# A minibinder for the HTH arsR-type domain-containing protein

The target is the HTH arsR-type domain-containing protein from Candidatus Methanoperedens nitroreducens.

Target sequence: MHDKIKVYKSRYFENHMKFNDDEQKILNQLKKDMPRKIIKILMEHPGASRKEISGEIGITDQAVSWYMKHLRTDGIIVSETLGQFNKYYVSAKAVQIMQNVLQNEPLKAI

Starting binder sequence: QEEKREKREAALKLFLRALAILARIYNRYQARIRSGRSGGSEEFDREYQRMTRQAWDLMDEAVSLLLEAQQ

Modelled complex:
């Protein structure tokens, strides 16, 4: 417990840096292998379909859907339906958080 | 213990730097596409892919270092 920076200190993330809940969600997902790969694909190819993501990573469409559900729940991705196909994008909110993480409005509060 | 703390700090800084670089590159690319200008020029796309690849390499390295520091 006390050797781990406990989750209650999640707003105090690693060495005096403090992250709000939305920032922490993004940082946590990017530390995981599959969510990071999916986010990478969507930043490199905005609007990629589920099939394009599964083909690039080499996992099943069902597995991609599972990760996408969690990423959507965390507010990191959004989908757009275009005809029979869903297109996926990193949310504008997530990109804004990523851009601002070093400007440290929350980190200056430390 | 001191070495592990310094290792985590360096990894976190690298992680945050890579993240900010990715967001800045992404926003620049999207802004160019949205303006209707040449977000699709071959030179711009090649530079975008190069910078994005470098930033993701930094991100992958930072995550690896963070996971090592937690052992």
């Amino acid at each position: 417990m006390h050797d781990k920076i406990k989750v209650y200190k999640s707003r105090y993330f690693e060495n005096h840096m403090k992250f709000n809940d939305d920032e922490q969600k993004i940082l946590n997902q990017l530390k995981k292998d599959m969510p990071r790969k999916i986010i990478k694909i969507l930043m490199e190819h905005p609007g990629a379909s589920r099939k394009e993501i599964s083909g690039e990573i080499g996992i099943t469409d069902q597995a991609v859907s599972w990760y996408m559900k969690h990423l959507r729940t965390d507010g990191i991705i959004v989908s757009e339906t275009l005809g029979q196909f869903n297109k996926y994008y990193v949310s504008a909110k997530a990109v804004q958080i990523m851009q601002n993480v070093l400007q440290n409005e929350p980190l200056k509060a430390i | 213990q001191e070495e592990k703390r310094e290792k985590r700090e360096a990894a976190l800084k690298l992680f945050l730097r890579a993240l900010a670089i990715l967001a800045r590159i992404y926003n620049r690319y999207q802004a160019r596409i949205r303006s209707g200008r040449s977000g699709g020029s071959e030179e711009f796309d090649r530079e975008y892919q190069r910078m994005t690849r470098q930033a993701w390499d930094l991100m992958d390295e930072a995550v690896s270092l963070l996971l090592e520091a937690q052992q």

Every structure and every effect on binding described here comes from computational prediction, and none has been measured.

## L16Y, A20Q and N27D

Together, L16Y, A20Q and N27D in the binder's first helix are predicted to diminish binding sharply. In the parent sequence, Leu16 sits against the target's hydrophobic Met17, Phe19, Leu27, Val101 and Leu102. Binder Ala20 grazes target Met98, and binder Asn27 hydrogen-bonds to target Gln99. The mutant cannot be placed reliably, so I can only suspect that tyrosine fits the greasy patch badly.

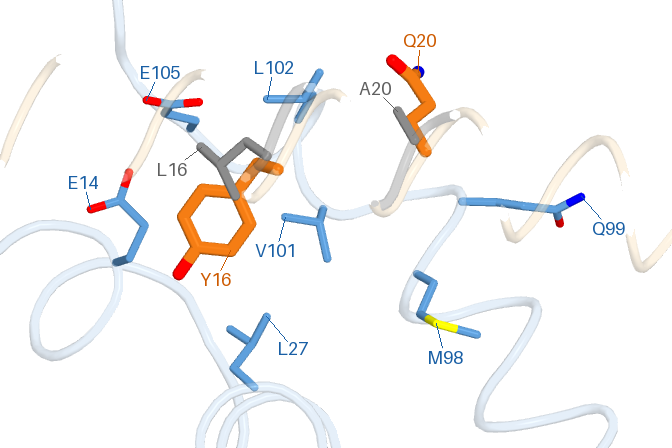
L16Y and A20Q near target Leu27, Met98, Val101 and Leu102, with old side chains gray, new ones orange and target residues blue. Only one of the repeated predictions is pictured each time, with dashes for its possible hydrogen bonds; the text follows the consensus of the predictions, so the two can differ.

## W56F and L67R

With W56F and L67R in the second helix, predicted binding is improved. Binder Phe56 keeps the tryptophan's contacts with target Arg36, Ile39, Lys40 and Met43, giving up Leu30. Binder Leu67 had no lasting partner, whereas Arg67 forms a salt bridge with target Asp33.

The binder also moves: its Phe15 trades target Leu27 for Lys31, its Leu16 leaves target Phe19 and Val101, and its Leu22 and Tyr29 reach target Met43 and Pro46, respectively. The salt bridge is an attractive explanation, but neither change is tested alone. This mutant becomes the parent sequence.

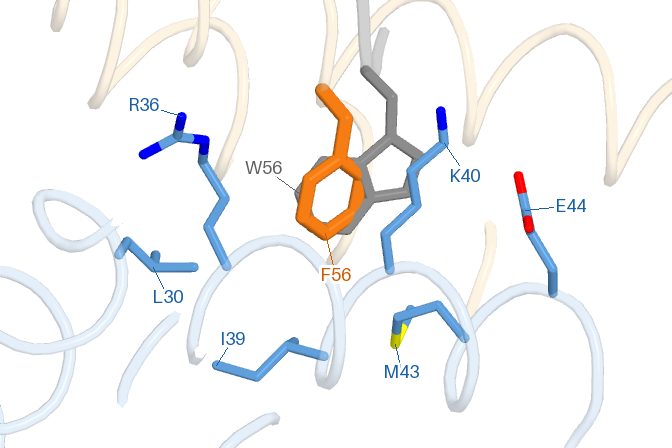
W56F beside target Arg36, Ile39, Lys40 and Met43.

## A20P, L22I and Y26H

Combining A20P, L22I and Y26H gives a far poorer predicted binder. These first-helix positions keep their respective target partners, Leu102, Met43 and Val95, and binder Ile22 adds target Met98. The contacts therefore don't explain the loss. Proline lacks a backbone amide hydrogen and may strain the helix.

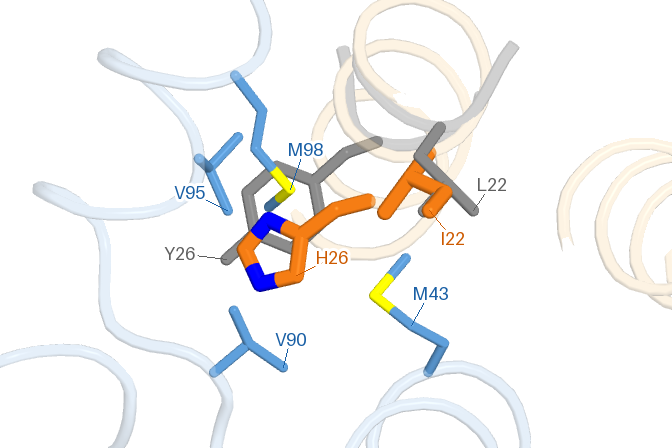
Y26H and L22I near target Met43, Val95 and Met98.

## L16D, F56L and R67F

The mutant carrying L16D, F56L and R67F is much less likely to bind, by the model, and finds no dependable position. Binder Leu16, which lay against target Met17, becomes charged. Position 56 loses the ring that rested on target Ile39 and Met43, and position 67 can no longer pair with target Asp33. Any of these could be costly.

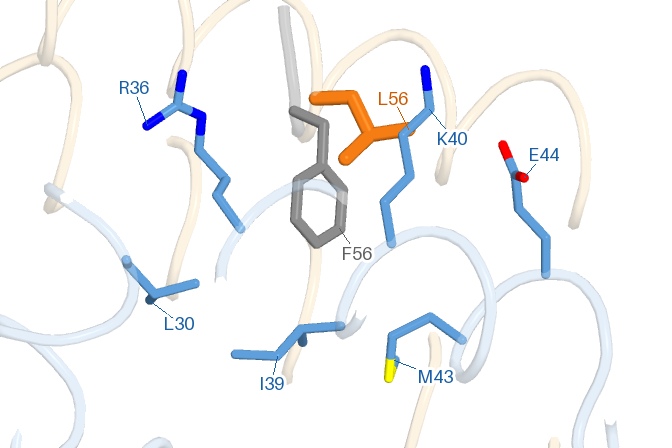
F56L near target Ile39, Lys40 and Met43, with the mutant overlaid on the parent's pose.

## L19I and F56Y

Predicted affinity is far lower with L19I and F56Y, and the binding arrangement becomes uncertain. Binder Leu19 touched target Met98, and isoleucine moves its branch point toward the backbone. Tyrosine adds a hydroxyl to the binder ring lying against target Ile39 and Met43. Both changes look conservative, which suggests that at least one site is particular about shape or polarity.

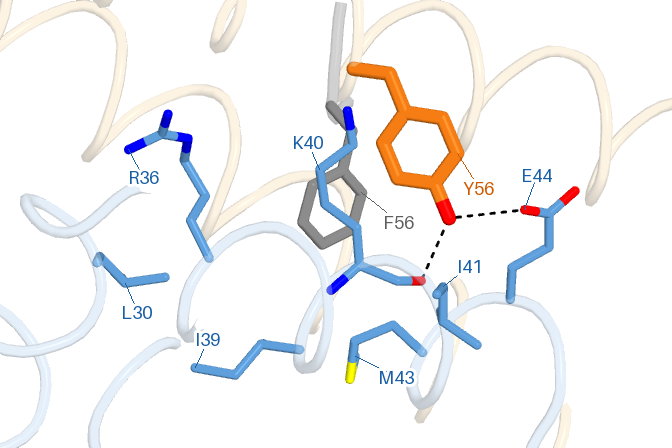
F56Y among target Leu30, Arg36, Ile39, Lys40 and Met43.

## E9Q and Y29E

E9Q and Y29E, both in the first helix, greatly reduce predicted binding. Binder Glu9 had no regular partner, and Gln9 only brushes target His16. Binder Tyr29 lay against target Pro46, a contact the glutamate drops. Aromatic rings pair well with proline, so that loss may contribute, although the added negative charge could also matter.

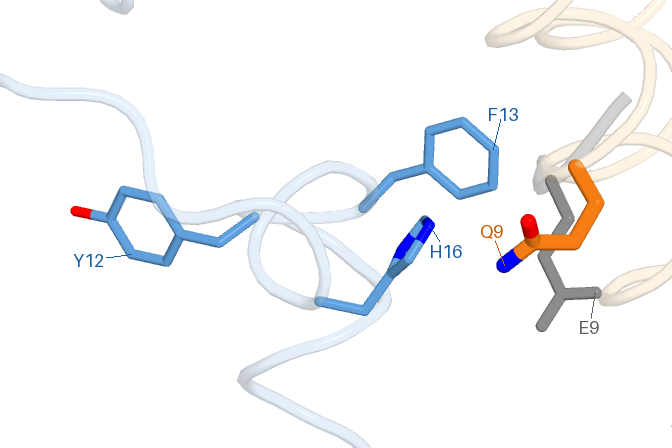
E9Q near target Tyr12, Phe13 and His16.

## R8E and Y48N

R8E with Y48N makes a poorer predicted binder. Binder position 8 holds no lasting contact either way. Tyr48, in the second helix, both leaned on target Met43 and hydrogen-bonded to its backbone; the shorter asparagine does neither. Binder Tyr29 also leaves target Pro46. Losing the tyrosine's reach at 48 is the likelier cause.

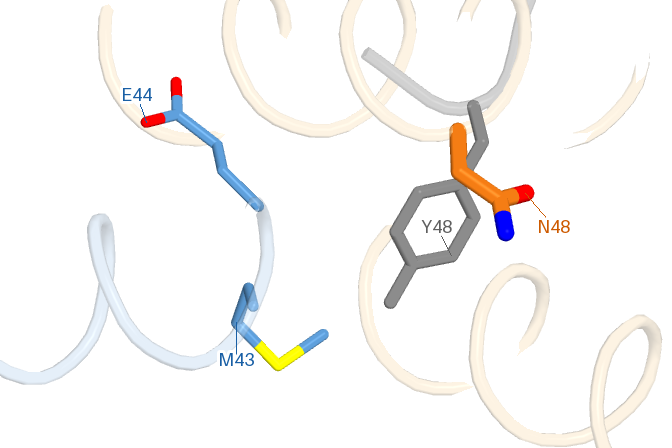
Y48N beside target Met43 and Glu44.

## Q1I and R8Y

For Q1I and R8Y, near the binder's N-terminus, predicted affinity is lower. Position 1 stays clear of the target, while binder Tyr8 finds target Tyr12 where arginine had no partner, and binder Leu19 gains target Val101. These added contacts do not account for the decline.

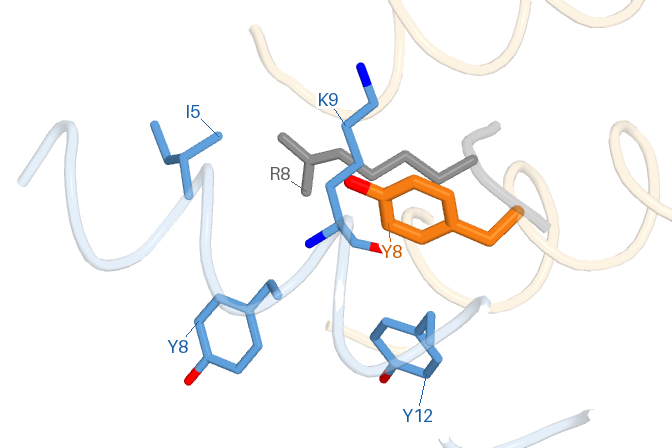
R8Y near target Tyr8, Lys9 and Tyr12.

## A18S, Y26H and M59L

A18S, Y26H and M59L are together predicted to boost binding. Binder position 18 has no steady partner before or after. His26 keeps the tyrosine's contact with target Val95 and adds target Met43. In the second helix, Leu59 stays on target Arg36 but lacks methionine's contact with target Leu30.

The binder shifts again, returning its Phe15 to target Leu27 and its Leu16 to target Phe19 and Val101. Binder Ala20, Leu22 and Tyr29 ease away from target Leu102, Met43 and Pro46, respectively. Fuller seating in the hydrophobic patch may explain the gain, though no single change can claim it. All three carry forward into the new parent sequence.

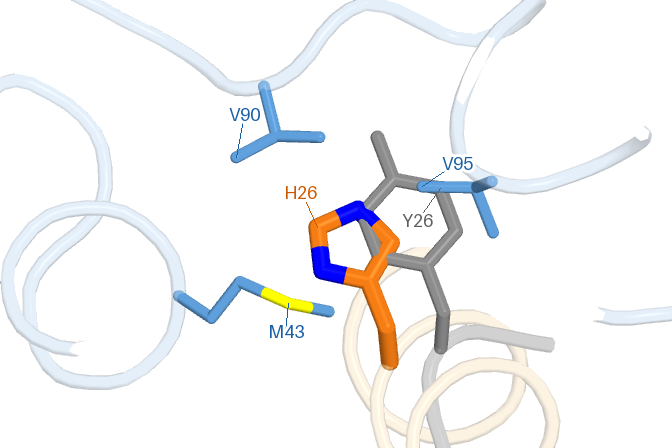
Y26H near target Met43, Val90 and Val95.

## A20P, L22I and L66I

Predicted binding falls steeply with A20P, L22I and L66I. Binder Pro20 presses on target Leu102, which alanine only skimmed. Position 22 swaps target Met98 for Met43, and position 66 loses a faint touch on target Lys31. Binder Leu16 and Gln49 also lose target Val101 and His45, respectively. A20P and L22I have now fared badly together twice; I suspect the proline, but cannot separate them.

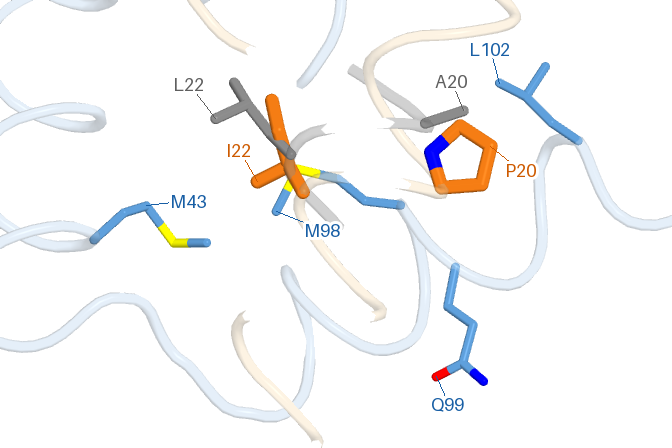
A20P and L22I near target Met43, Met98, Gln99 and Leu102.

## F15A, L16A and H26Y

F15A, L16A and H26Y yield a much poorer predicted binder. Binder Phe15 spanned target Leu27, Leu30 and Lys31, but alanine hardly reaches Leu27. Binder Ala16 retains target Val101 and Leu102 while losing Phe19 and Leu27. Tyr26 keeps histidine's partners, so the stripped hydrophobic surface at 15 and 16 is the more plausible cause.

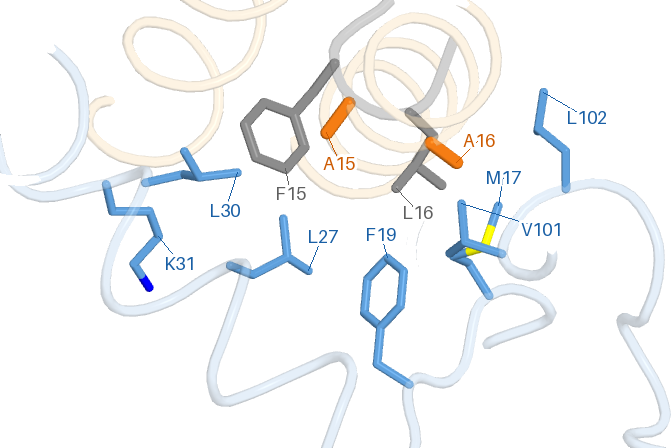
L16A and F15A facing target Phe19, Leu27, Leu30, Val101 and Leu102.

## L16D, R17E and A20P

With L16D, R17E and A20P, the binder is far less likely to bind, by the model, and its placement is unresolved. Binder Arg17 and Ala20 made only glancing contacts, including with target Leu102, whereas Leu16 filled the patch around target Phe19 and Val101. Burying aspartate there should be expensive, and proline may disturb the same helix.

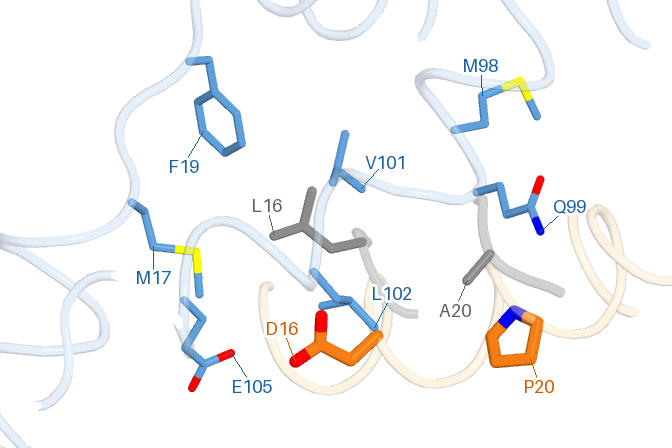
L16D and A20P near target Phe19, Met98, Val101 and Leu102, superimposed on the parent's pose.

## F15A, L16A and R24E

Predicted affinity drops heavily for F15A, L16A and R24E, leaving no trustworthy complex. Binder Arg24 had no persistent partner, while Phe15 and Leu16 both covered target Leu27. A second large loss with this alanine pair supports a need for hydrophobic bulk here.

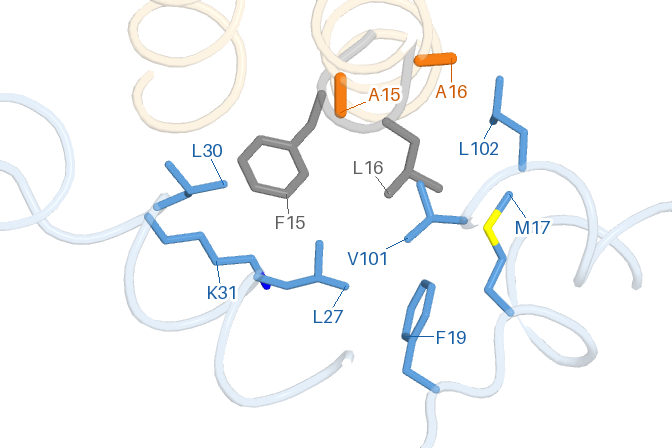
L16A and F15A near target Phe19, Leu27 and Leu30, with the mutant placed in the parent's pose.

## Y48H, F56V and R67E

Y48H, F56V and R67E are predicted to diminish binding severely, with no clear docking position. Along the second helix, histidine is probably too short for Tyr48's bond to the target Met43 backbone, and valine covers much less than Phe56. Binder Arg67 paired with target Asp33 and bonded to the target Lys31 backbone, despite the like charge of target Arg36 nearby. Glutamate would be expected to repel Asp33.

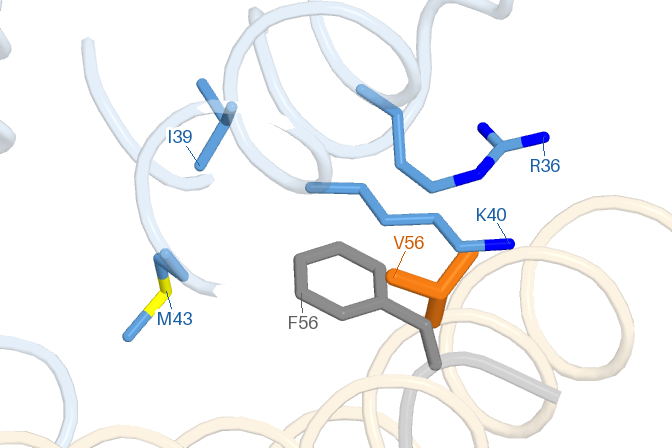
F56V near target Arg36, Ile39, Lys40 and Met43, overlaid on the parent's pose.

## E9S, L19F and D60S

Introducing E9S, L19F and D60S reduces predicted binding greatly, and the model cannot settle on a complex. Binder Glu9 rested on target Phe13, and binder Leu19 on target Leu30 and Met98, where phenylalanine may be too bulky. Serine cannot replace the salt bridge from binder Asp60 to target Arg36.

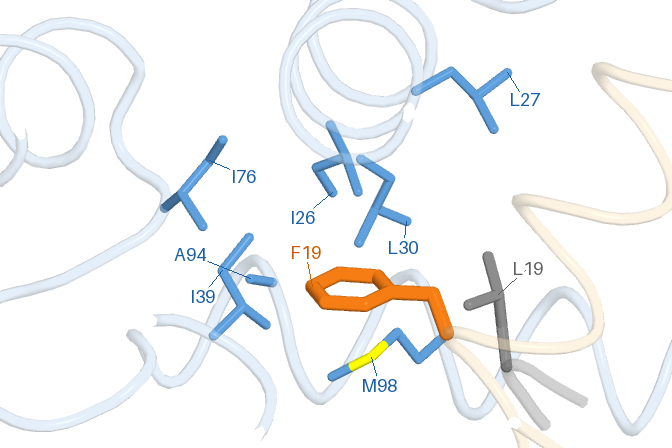
L19F among target Leu27, Leu30, Ile39 and Met98.

## K7E and A69L

K7E and A69L leave predicted binding essentially unchanged. Neither binder position engages the target before or after, which probably explains the tolerance. The parent sequence is retained.

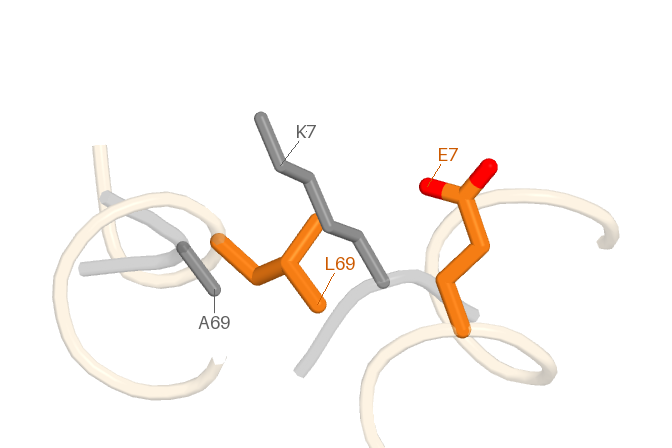
K7E and A69L, with no target residue near enough to show.

## R8N, Y48K and R67Q

The R8N, Y48K and R67Q mutant is a far poorer predicted binder, with no reliable orientation. It removes the charges that paired binder Arg8 with target Glu14 and binder Arg67 with target Asp33. Flexible lysine is also unlikely to reproduce Tyr48's packing and backbone bond at target Met43.

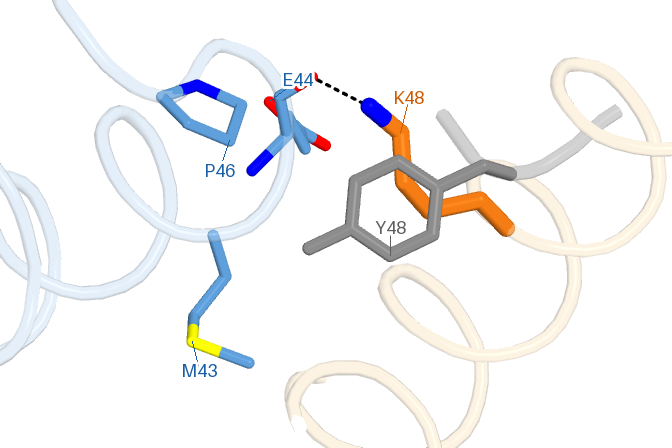
Y48K beside target Met43, Glu44 and Pro46.

## F15V, L16K and Q49S

F15V, L16K and Q49S bring much lower predicted affinity and an ill-defined complex. Valine shrinks the binder side chain covering target Leu27 and Leu30, and lysine puts a charge where Leu16 met the hydrophobic patch. Serine is probably too short to keep binder Gln49's hydrogen bond to target His45.

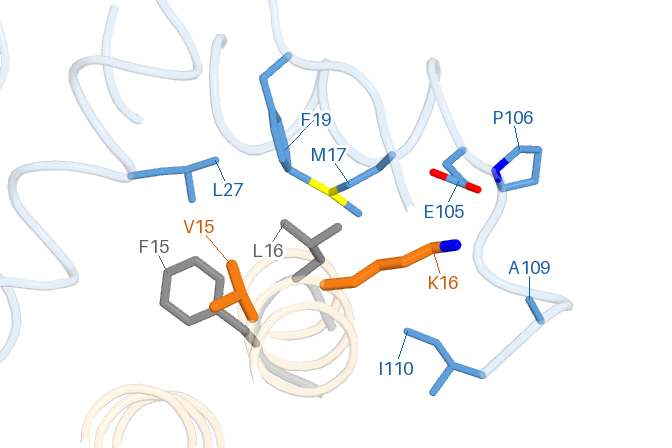
L16K and F15V near target Met17, Phe19, Leu27 and Glu105.

## R17E and R24S

R17E and R24S are predicted to diminish binding strongly. Binder Arg17 only grazed target Leu102, Arg24 had no steady partner, and neither replacement holds a contact. Yet the binder moves: its Leu16 loses target Phe19 and Val101, and its Leu19 loses target Leu30, despite new contacts such as binder Ile33 with target Tyr89. The loss of positive charge may act indirectly, since the local contacts explain little.

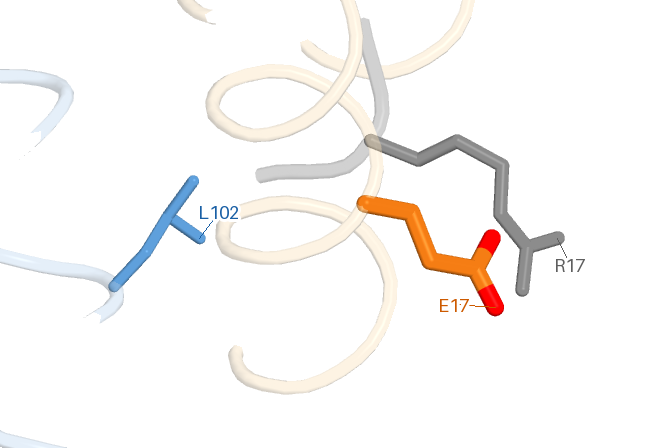
R17E near target Leu102.

## What the predictions favor

The best design carries A18S, Y26H, W56F, M59L and L67R. It is a far better predicted binder than the starting sequence, and its interface is modelled with confidence.

Final binder sequence: QEEKREKREAALKLFLRSLAILARIHNRYQARIRSGRSGGSEEFDREYQRMTRQAFDLLDEAVSLLREAQQ

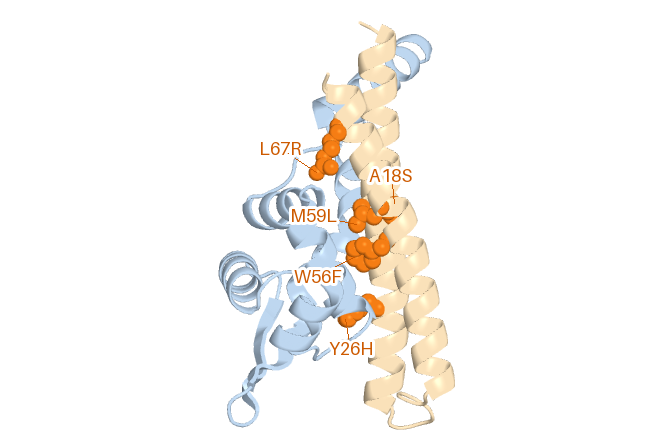
The final complex, with the target pale blue, the binder pale orange and side chains that differ from the start as orange spheres.

On the binder's first helix, the predictions favor a large hydrophobic side chain at 15 and leucines at 16 and 19, covering target Phe19, Leu27, Leu30, Met98, Val101 and Leu102. Histidine at 26 fits against target Met43 and Val95. On the second helix, they favor phenylalanine at 56 against target Ile39 and Met43, and tyrosine at 48, long enough to reach the Met43 backbone.

Around this core, the best model pairs binder Arg5 and Arg8 with target Glu14, Asp60 with target Arg36, and Arg67 with target Asp33. Binder Asn27 and Gln49 hydrogen-bond to target Gln99 and His45, respectively.

The predictions disfavor shrinking 15 and 16, placing charge at 16, proline at 20, reshaping 19, and smaller side chains or tyrosine at 56. They also argue against removing both Arg17 and Arg24. Because every mutant combines changes, these preferences are inferred from groups and are not established residue by residue.